# Shaping a minibinder against ClpB

Target, from the Bacillota chaperone ClpB: MFYKPLNKEAITTIVDLLMKELNSRLKENKLKCTLTPRAKAFIAEEGFDPVYGARPLKRYLQKTVETLIAKIIIKDDPKPDTEFIVDEKNGELFVKGH

Starting binder, 93 residues: SEEYLREARKAIEEVMEILEKHGIPSEEIRRYLEELAEKGKVTVDAYELKDENGREAVYVFVYDRDTREAKLFNVSEAEGYKELLEHLKELAQ

Modelled complex:
Amino acid sequence: MFYKPLNKEAITTIVDLLMKELNSRLKENKLKCTLTPRAKAFIAEEGFDPVYGARPLKRYLQKTVETLIAKIIIKDDPKPDTEFIVDEKNGELFVKGH
Amino acid sequence: SEEYLREARKAIEEVMEILEKHGIPSEEIRRYLEELAEKGKVTVDAYELKDENGREAVYVFVYDRDTREAKLFNVSEAEGYKELLEHLKELAQ
Repeated sequence: MFYKPLNKEAITTIVDLLMKELNSRLKENKLKCTLTPRAKAFIAEEGFDPVYGARPLKRYLQKTVETLIAKIIIKDDPKPDTEFIVDEKNGELFVKGH
Repeated sequence: SEEYLREARKAIEEVMEILEKHGIPSEEIRRYLEELAEKGKVTVDAYELKDENGREAVYVFVYDRDTREAKLFNVSEAEGYKELLEHLKELAQ
């Protein structure tokens, strides 16, 4: 076998748990955030290092996903029950429809 | 490499501090992790996160550097703790 790809299941589980914590905070303002499978895979790839592990993943999520959402909240003052769907395209995270 | 070993030992100490803070038996885990790190076999982390029910839980992340497989164990649960030990024993063989 010429190479063995990284198994990302455990890393994406960490991402899911971190998103649950983010959503518990967003719920106070009646908001919700969901990652597409593509965005989740991208975050897992960017937040893992074979030497440093997944230790920076929480901070990476804060700097990327939470920043995107904060900008929209400030700009648009979204209505209660708004769901932010975060996707990835060409190495960039974005909120769909924004 | 020298960087890998430095970071691996630092990570093991951080994992141990979290386990001890939560009263989770840590000595057997430390022995396996130290052996595996000296052989360049693993990268490890621990996380204090809320589980699916909103309860505080401790997770241990183990990356197998030979197979490139990663696993996550909820060591706040007895089954997850046993699975972690069994996995480390398997890697150390």

The site combines a helical face of the target, including Ile14, Leu17 and Leu18, with its Tyr3–Asn7 loop and its Phe48–Arg55 stretch. All structures and binding outcomes here are computed, not measured.

Each step mutates the parent sequence, the best design so far, and is compared with it. Residues belong to the binder unless marked as the target's.

## The target's Phe48–Arg55 stretch and the rim

Problem 1. Ala11, in the first helix, grazes target Arg55. Is serine in its place tolerated without loss of predicted affinity?

Solution. Yes, predicted affinity is about unchanged, and the parent stays. Ser11 hydrogen-bonds to target Arg55, but Glu7 loses its salt bridge to that residue, so gain and loss may cancel.

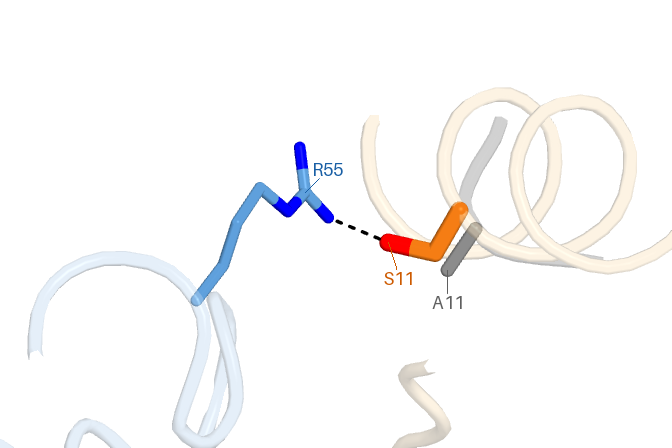
Serine in place of Ala11 near target Arg55, with the old side chain gray, the new one orange and target residues blue. The close-ups each come from a single predicted structure, whose polar contacts are dashed; a bond that most other predictions lack is treated as absent in the text.

Problem 2. Thr43, on the first strand, hydrogen-bonds to the backbone of target Pro50. With tyrosine in its place, is the design predicted to at least match the parent?

Solution. No, it falls short and is dropped. The ring rests against target Gly53 and Ala54, which apparently does not repay the lost hydrogen bond.

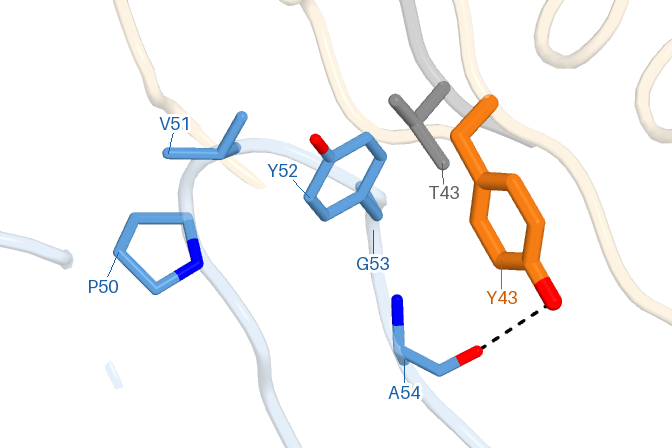
Tyrosine in place of Thr43, with target Pro50 through Ala54.

Problem 3. Arg68, on the third strand, hydrogen-bonds to the backbone of target Lys4 and pairs backbones with target Asn7. Is tyrosine in its place likely to harm predicted binding?

Solution. No, it looks neutral, and the parent stays. Tyr68 lies against target Lys4 and keeps the backbone pairing, suggesting that the side chain matters little.

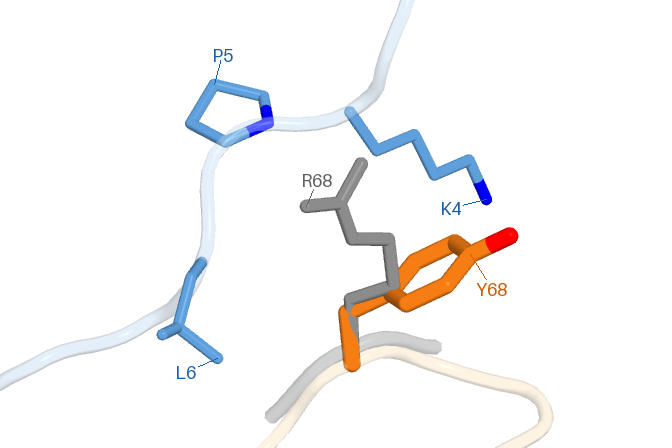
Tyrosine in place of Arg68, with target Lys4, Pro5 and Leu6.

Problem 4. Thr43 and the loop residue Arg65 both hydrogen-bond to the backbone of target Pro50. What happens to predicted binding with leucine in place of Thr43 and isoleucine in place of Arg65?

Solution. It gets far weaker, and both are discarded. No reliable bound arrangement emerges. Neither new side chain can form hydrogen bonds, a plausible cause, though their effects cannot be separated.

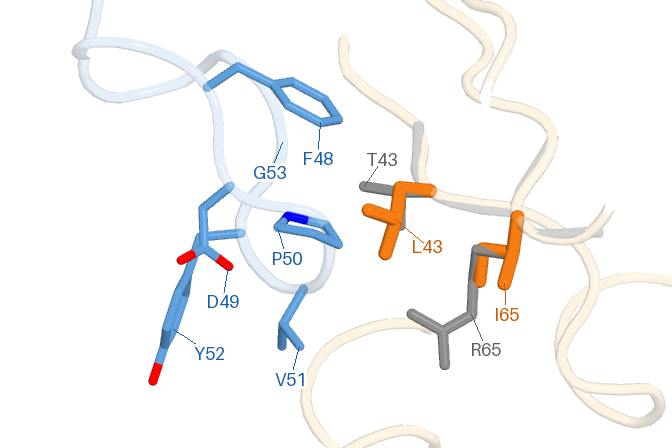
Leucine and isoleucine in place of Thr43 and Arg65, laid onto the parent's pose, with target Phe48 through Gly53.

Problem 5. Ala70, on the third strand, brushes target Asn7 and Ala10. Is valine in its place expected to enhance or reduce affinity?

Solution. It is expected to reduce it, so alanine stays. Val70 meets target Ala10, Ile11 and Phe48, but the binder shifts. Thr43 and Phe61 find new contacts, while Glu7's salt bridge, Tyr47's hydrogen bond and Phe61's contact with target Ile11 disappear. The branched side chain probably acts as a wedge.

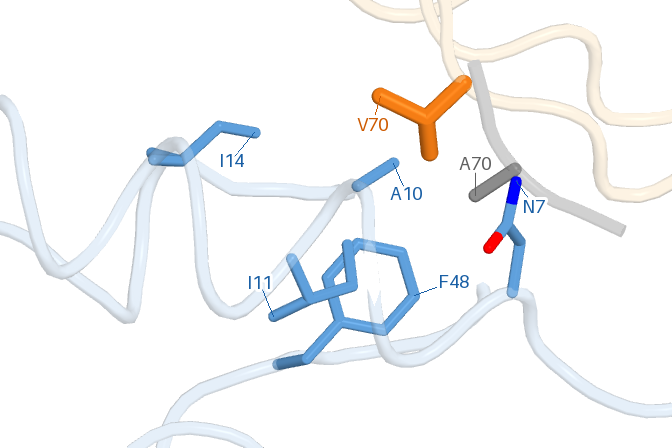
Valine in place of Ala70, with target Asn7, Ala10, Ile11, Ile14 and Phe48.

Problem 6. The loop residue Glu52 hydrogen-bonds through its backbone to target Lys20. Is arginine in its place tolerated without loss of predicted affinity?

Solution. Yes, with no clear predicted change, so the parent stays. Arg52 only skims target Lys20, suggesting that neither the bond nor the charge here contributes much.

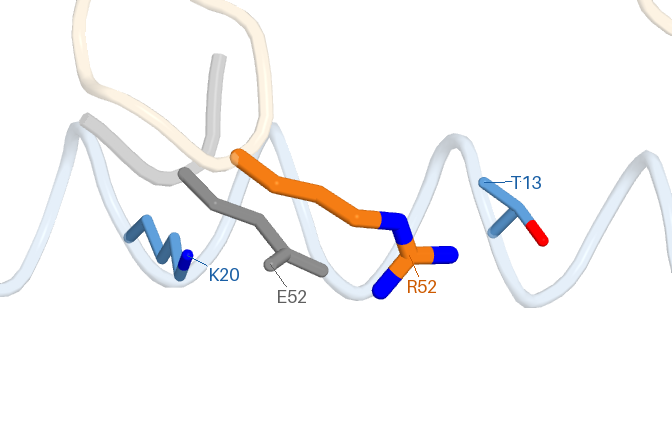
Arginine in place of Glu52, with target Thr13 and Lys20.

## Polar contacts along the first strand

Problem 7. Asp45 lies against target Arg55 and hydrogen-bonds to the backbone of target Ala54 and Arg55. Is a design with asparagine in its place predicted to be at least as good as the parent?

Solution. Yes, it surpasses the parent and replaces it. Asn45 still touches target Arg55 and now bonds to the backbone of target Tyr52 and Ala54. Unlike aspartate, its neutral amide both donates and accepts hydrogen bonds, which may suit this backbone better. The predicted gain comes despite Lys10 approaching the like-charged target Arg55.

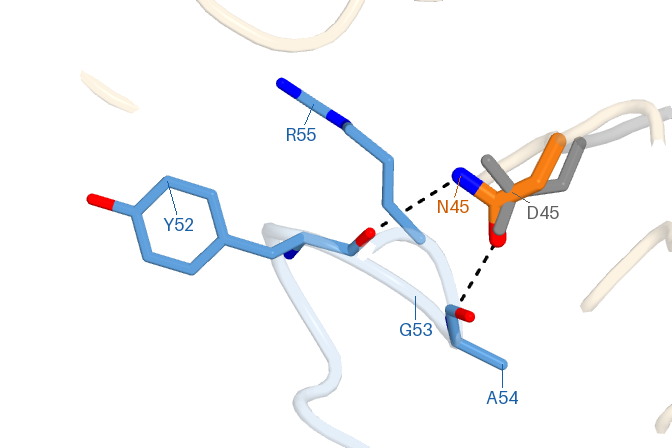
Asparagine in place of Asp45, with target Tyr52 through Arg55.

Problem 8. Lys50 touches target Glu21 and bonds to it through its own backbone, while Arg65 bonds to target Pro50. Are arginine in place of Lys50 and asparagine in place of Arg65 likely to harm predicted binding?

Solution. Yes, the pair looks harmful and is dropped. Arg50 preserves lysine's contacts, but the shorter Asn65 hardly reaches target Pro50. Tyr63 also leaves that proline, and Glu3 loses its hydrogen bond to target Tyr52. This points toward position 65 without isolating it.

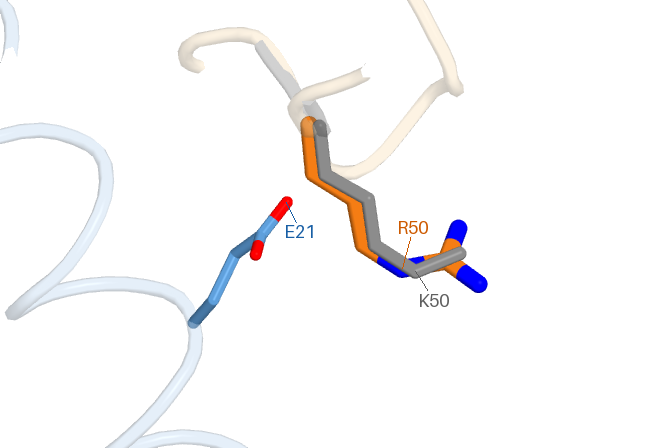
Arginine in place of Lys50, with target Glu21.

## The target's helical face and neighbouring loop

Problem 9. Leu72, on the third strand, nestles against target Thr13 and Ile14. What happens to predicted binding with alanine in its place?

Solution. It gets much weaker, so leucine stays. Ala72 scarcely reaches target Ala10 and Ile14, and Phe61 also loses target Ile14. The smaller side chain likely leaves a gap in a hydrophobic cluster.

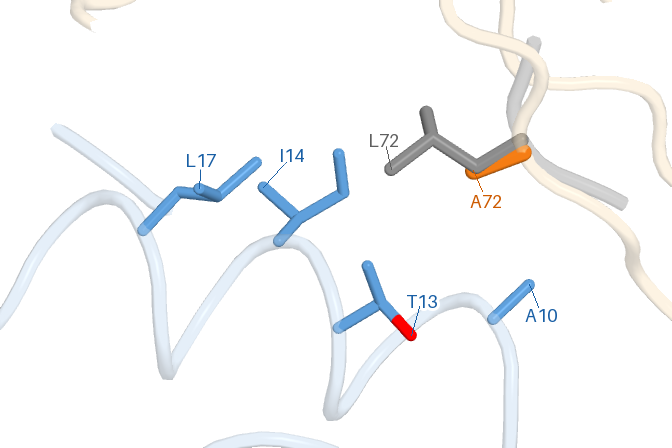
Alanine in place of Leu72, with target Ala10, Thr13, Ile14 and Leu17.

Problem 10. In this parent, Arg68 only grazes target Lys4 through Asn7. Is histidine in its place expected to enhance or reduce affinity?

Solution. Neither is expected, and the parent stays. His68 rests on target Lys4 and pairs backbones with target Asn7, while Leu72 gains target Ala10. This edge again seems permissive.

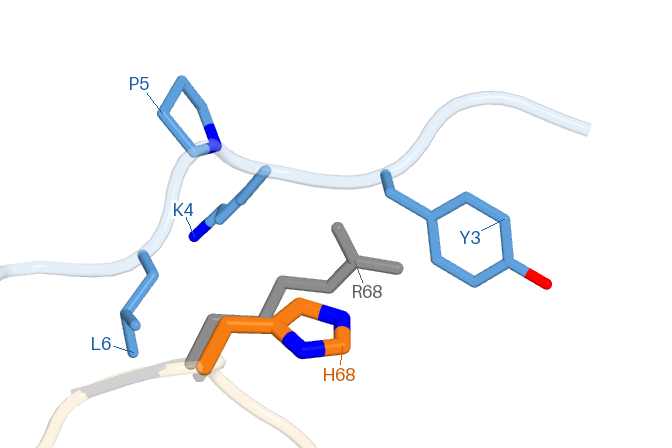
Histidine in place of Arg68, with target Tyr3 through Leu6.

Problem 11. Leu49, on the first strand, covers target Leu17 and Leu18. Is alanine in its place tolerated without loss of predicted affinity?

Solution. No, predicted affinity falls, so leucine stays. Ala49 keeps target Leu17 but loses Leu18, and Lys50's backbone bond to target Glu21 goes, although Leu72 gains target Ala10. Leucine's reach probably secures this end of the strand.

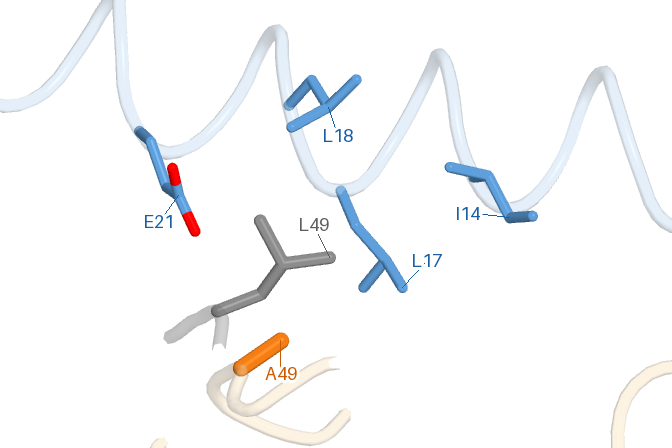
Alanine in place of Leu49, with target Ile14, Leu17, Leu18 and Glu21.

Problem 12. Tyr47, on the first strand, contacts target Ile14 and Ala54 and hydrogen-bonds to the backbone of target Ala54 and Arg55. With leucine in its place, is the design predicted to at least match the parent?

Solution. Yes, it does better and becomes the parent. Leu47 retains only the contact with target Ile14, so contacts alone do not explain the gain. A smaller, nonpolar side chain may fit more comfortably.

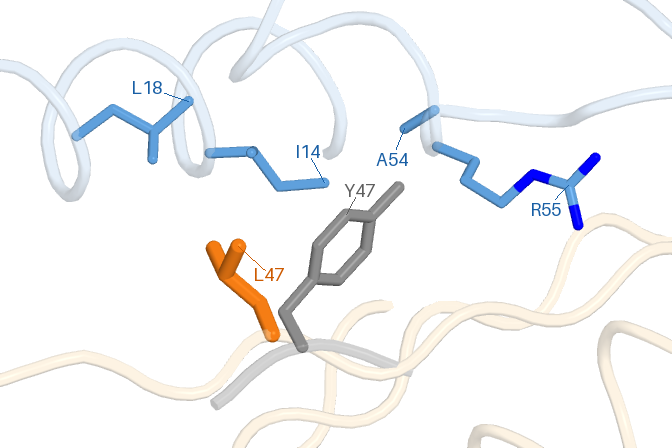
Leucine in place of Tyr47, with target Ile14, Leu18, Ala54 and Arg55.

Problem 13. Leu72 still sits against target Thr13 and Ile14. Is proline in its place likely to harm predicted binding?

Solution. Yes, severely, and it is discarded. The model finds no dependable complex. Proline lacks both leucine's reach and a backbone NH, so it may disturb the strand as well as the packing.

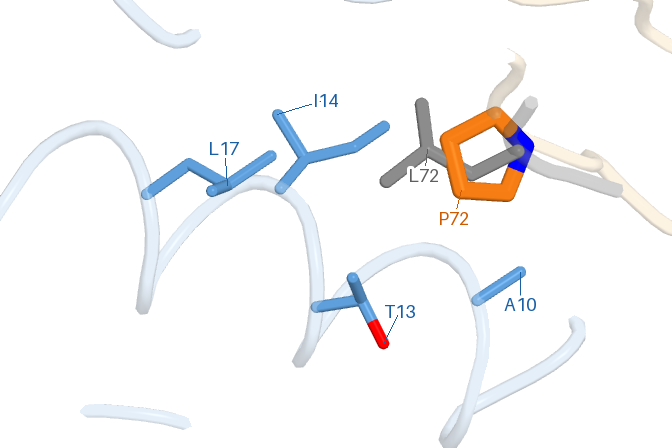
Proline in place of Leu72, with target Ala10, Thr13, Ile14 and Leu17.

## The binder's helices and sheet

Problem 14. Ala11 and Val15, in the first helix, make no lasting target contact. What happens to predicted binding with serine in place of Ala11 and isoleucine in place of Val15?

Solution. It improves, and both mutations are carried forward. Ser11 hydrogen-bonds to target Arg55, while Ile15 stays clear of the target. Serine alone was neutral in an earlier parent, so the gain could reflect Ile15, the changed background or the combination.

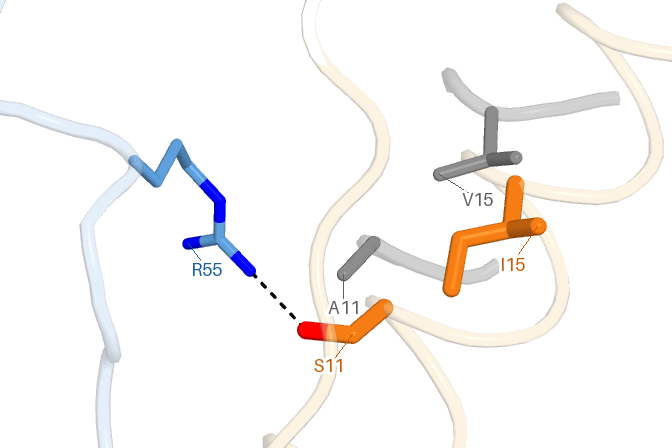
Serine in place of Ala11, from the variant also carrying Ile15, with target Arg55.

Problem 15. Arg68 skims target Tyr3 through Asn7, and Glu90, in the third helix, has no stable target contact. Are tyrosine in place of Arg68 and arginine in place of Glu90 expected to enhance or reduce affinity?

Solution. Neither is expected, so the parent stays. Tyr68 leans on target Lys4 and Arg90 remains uninvolved, consistent with both positions being peripheral.

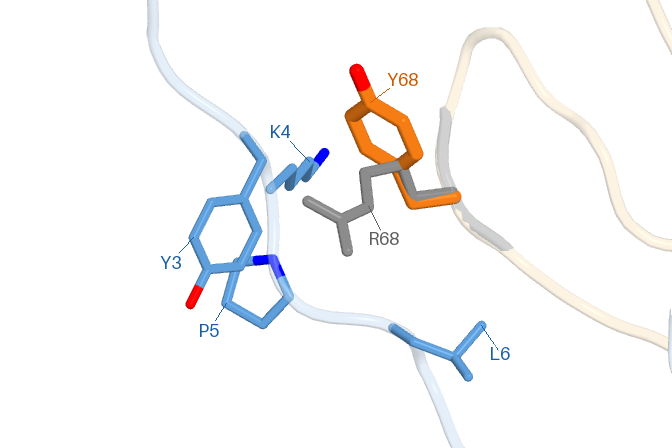
Tyrosine in place of Arg68, with target Tyr3 through Leu6.

Problem 16. Leu49 now contacts target Leu18, and Leu72 contacts target Thr13 and Ile14. Is glycine in place of both tolerated without loss of predicted affinity?

Solution. No, predicted affinity drops sharply, and both leucines stay. Gly49 loses the target and Gly72 just brushes target Ala10. Asn45 settles against target Gly53 and Ala54 but loses its bond to target Tyr52. Lys50's backbone bond and Phe61's contact with target Gly53 also go. Lost hydrophobic packing is the likely cause, as with each alanine mutation.

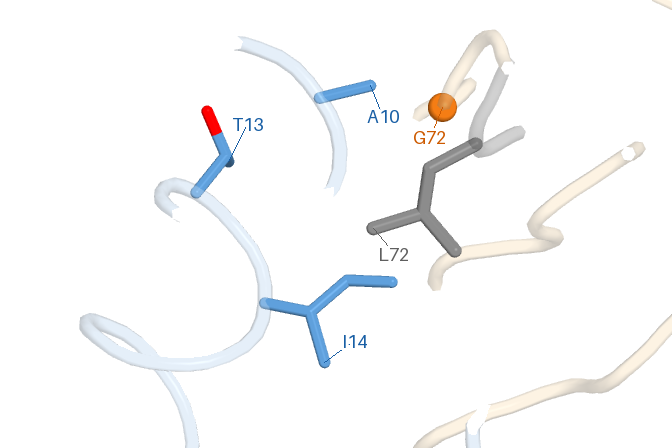
Glycine in place of Leu72, with target Ala10, Thr13 and Ile14.

## What this target wants

The best design comes from step 14 and carries Ser11, Ile15, Asn45 and Leu47. It is predicted to bind far better than the start, with a confidently modelled interface.

Final binder: SEEYLREARKSIEEIMEILEKHGIPSEEIRRYLEELAEKGKVTVNALELKDENGREAVYVFVYDRDTREAKLFNVSEAEGYKELLEHLKELAQ

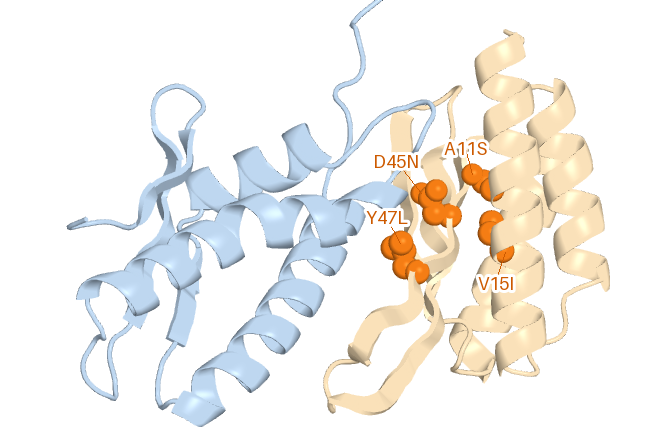
The final complex, target pale blue and binder pale orange, with side chains that differ from the start as orange spheres.

Against the target's helical face, the predictions favor leucine at binder positions 47, 49 and 72. Tyr59, Phe61 and Tyr63, never mutated here, extend that packing from target Leu17 across to Phe48 and Pro50.

Along the target's Pro50–Ala54 backbone, they favor hydrogen-bonding side chains: Thr43, Asn45 and probably Arg65. Glu7 and Glu14 form modelled salt bridges with target Arg55, joined by a hydrogen bond from Ser11. Positions 52 and 68 appear tolerant.

The predictions argue against shrinking Leu49 or Leu72, placing proline at 72, enlarging Ala70 to valine, or trading Thr43's hydrogen bond for bulk.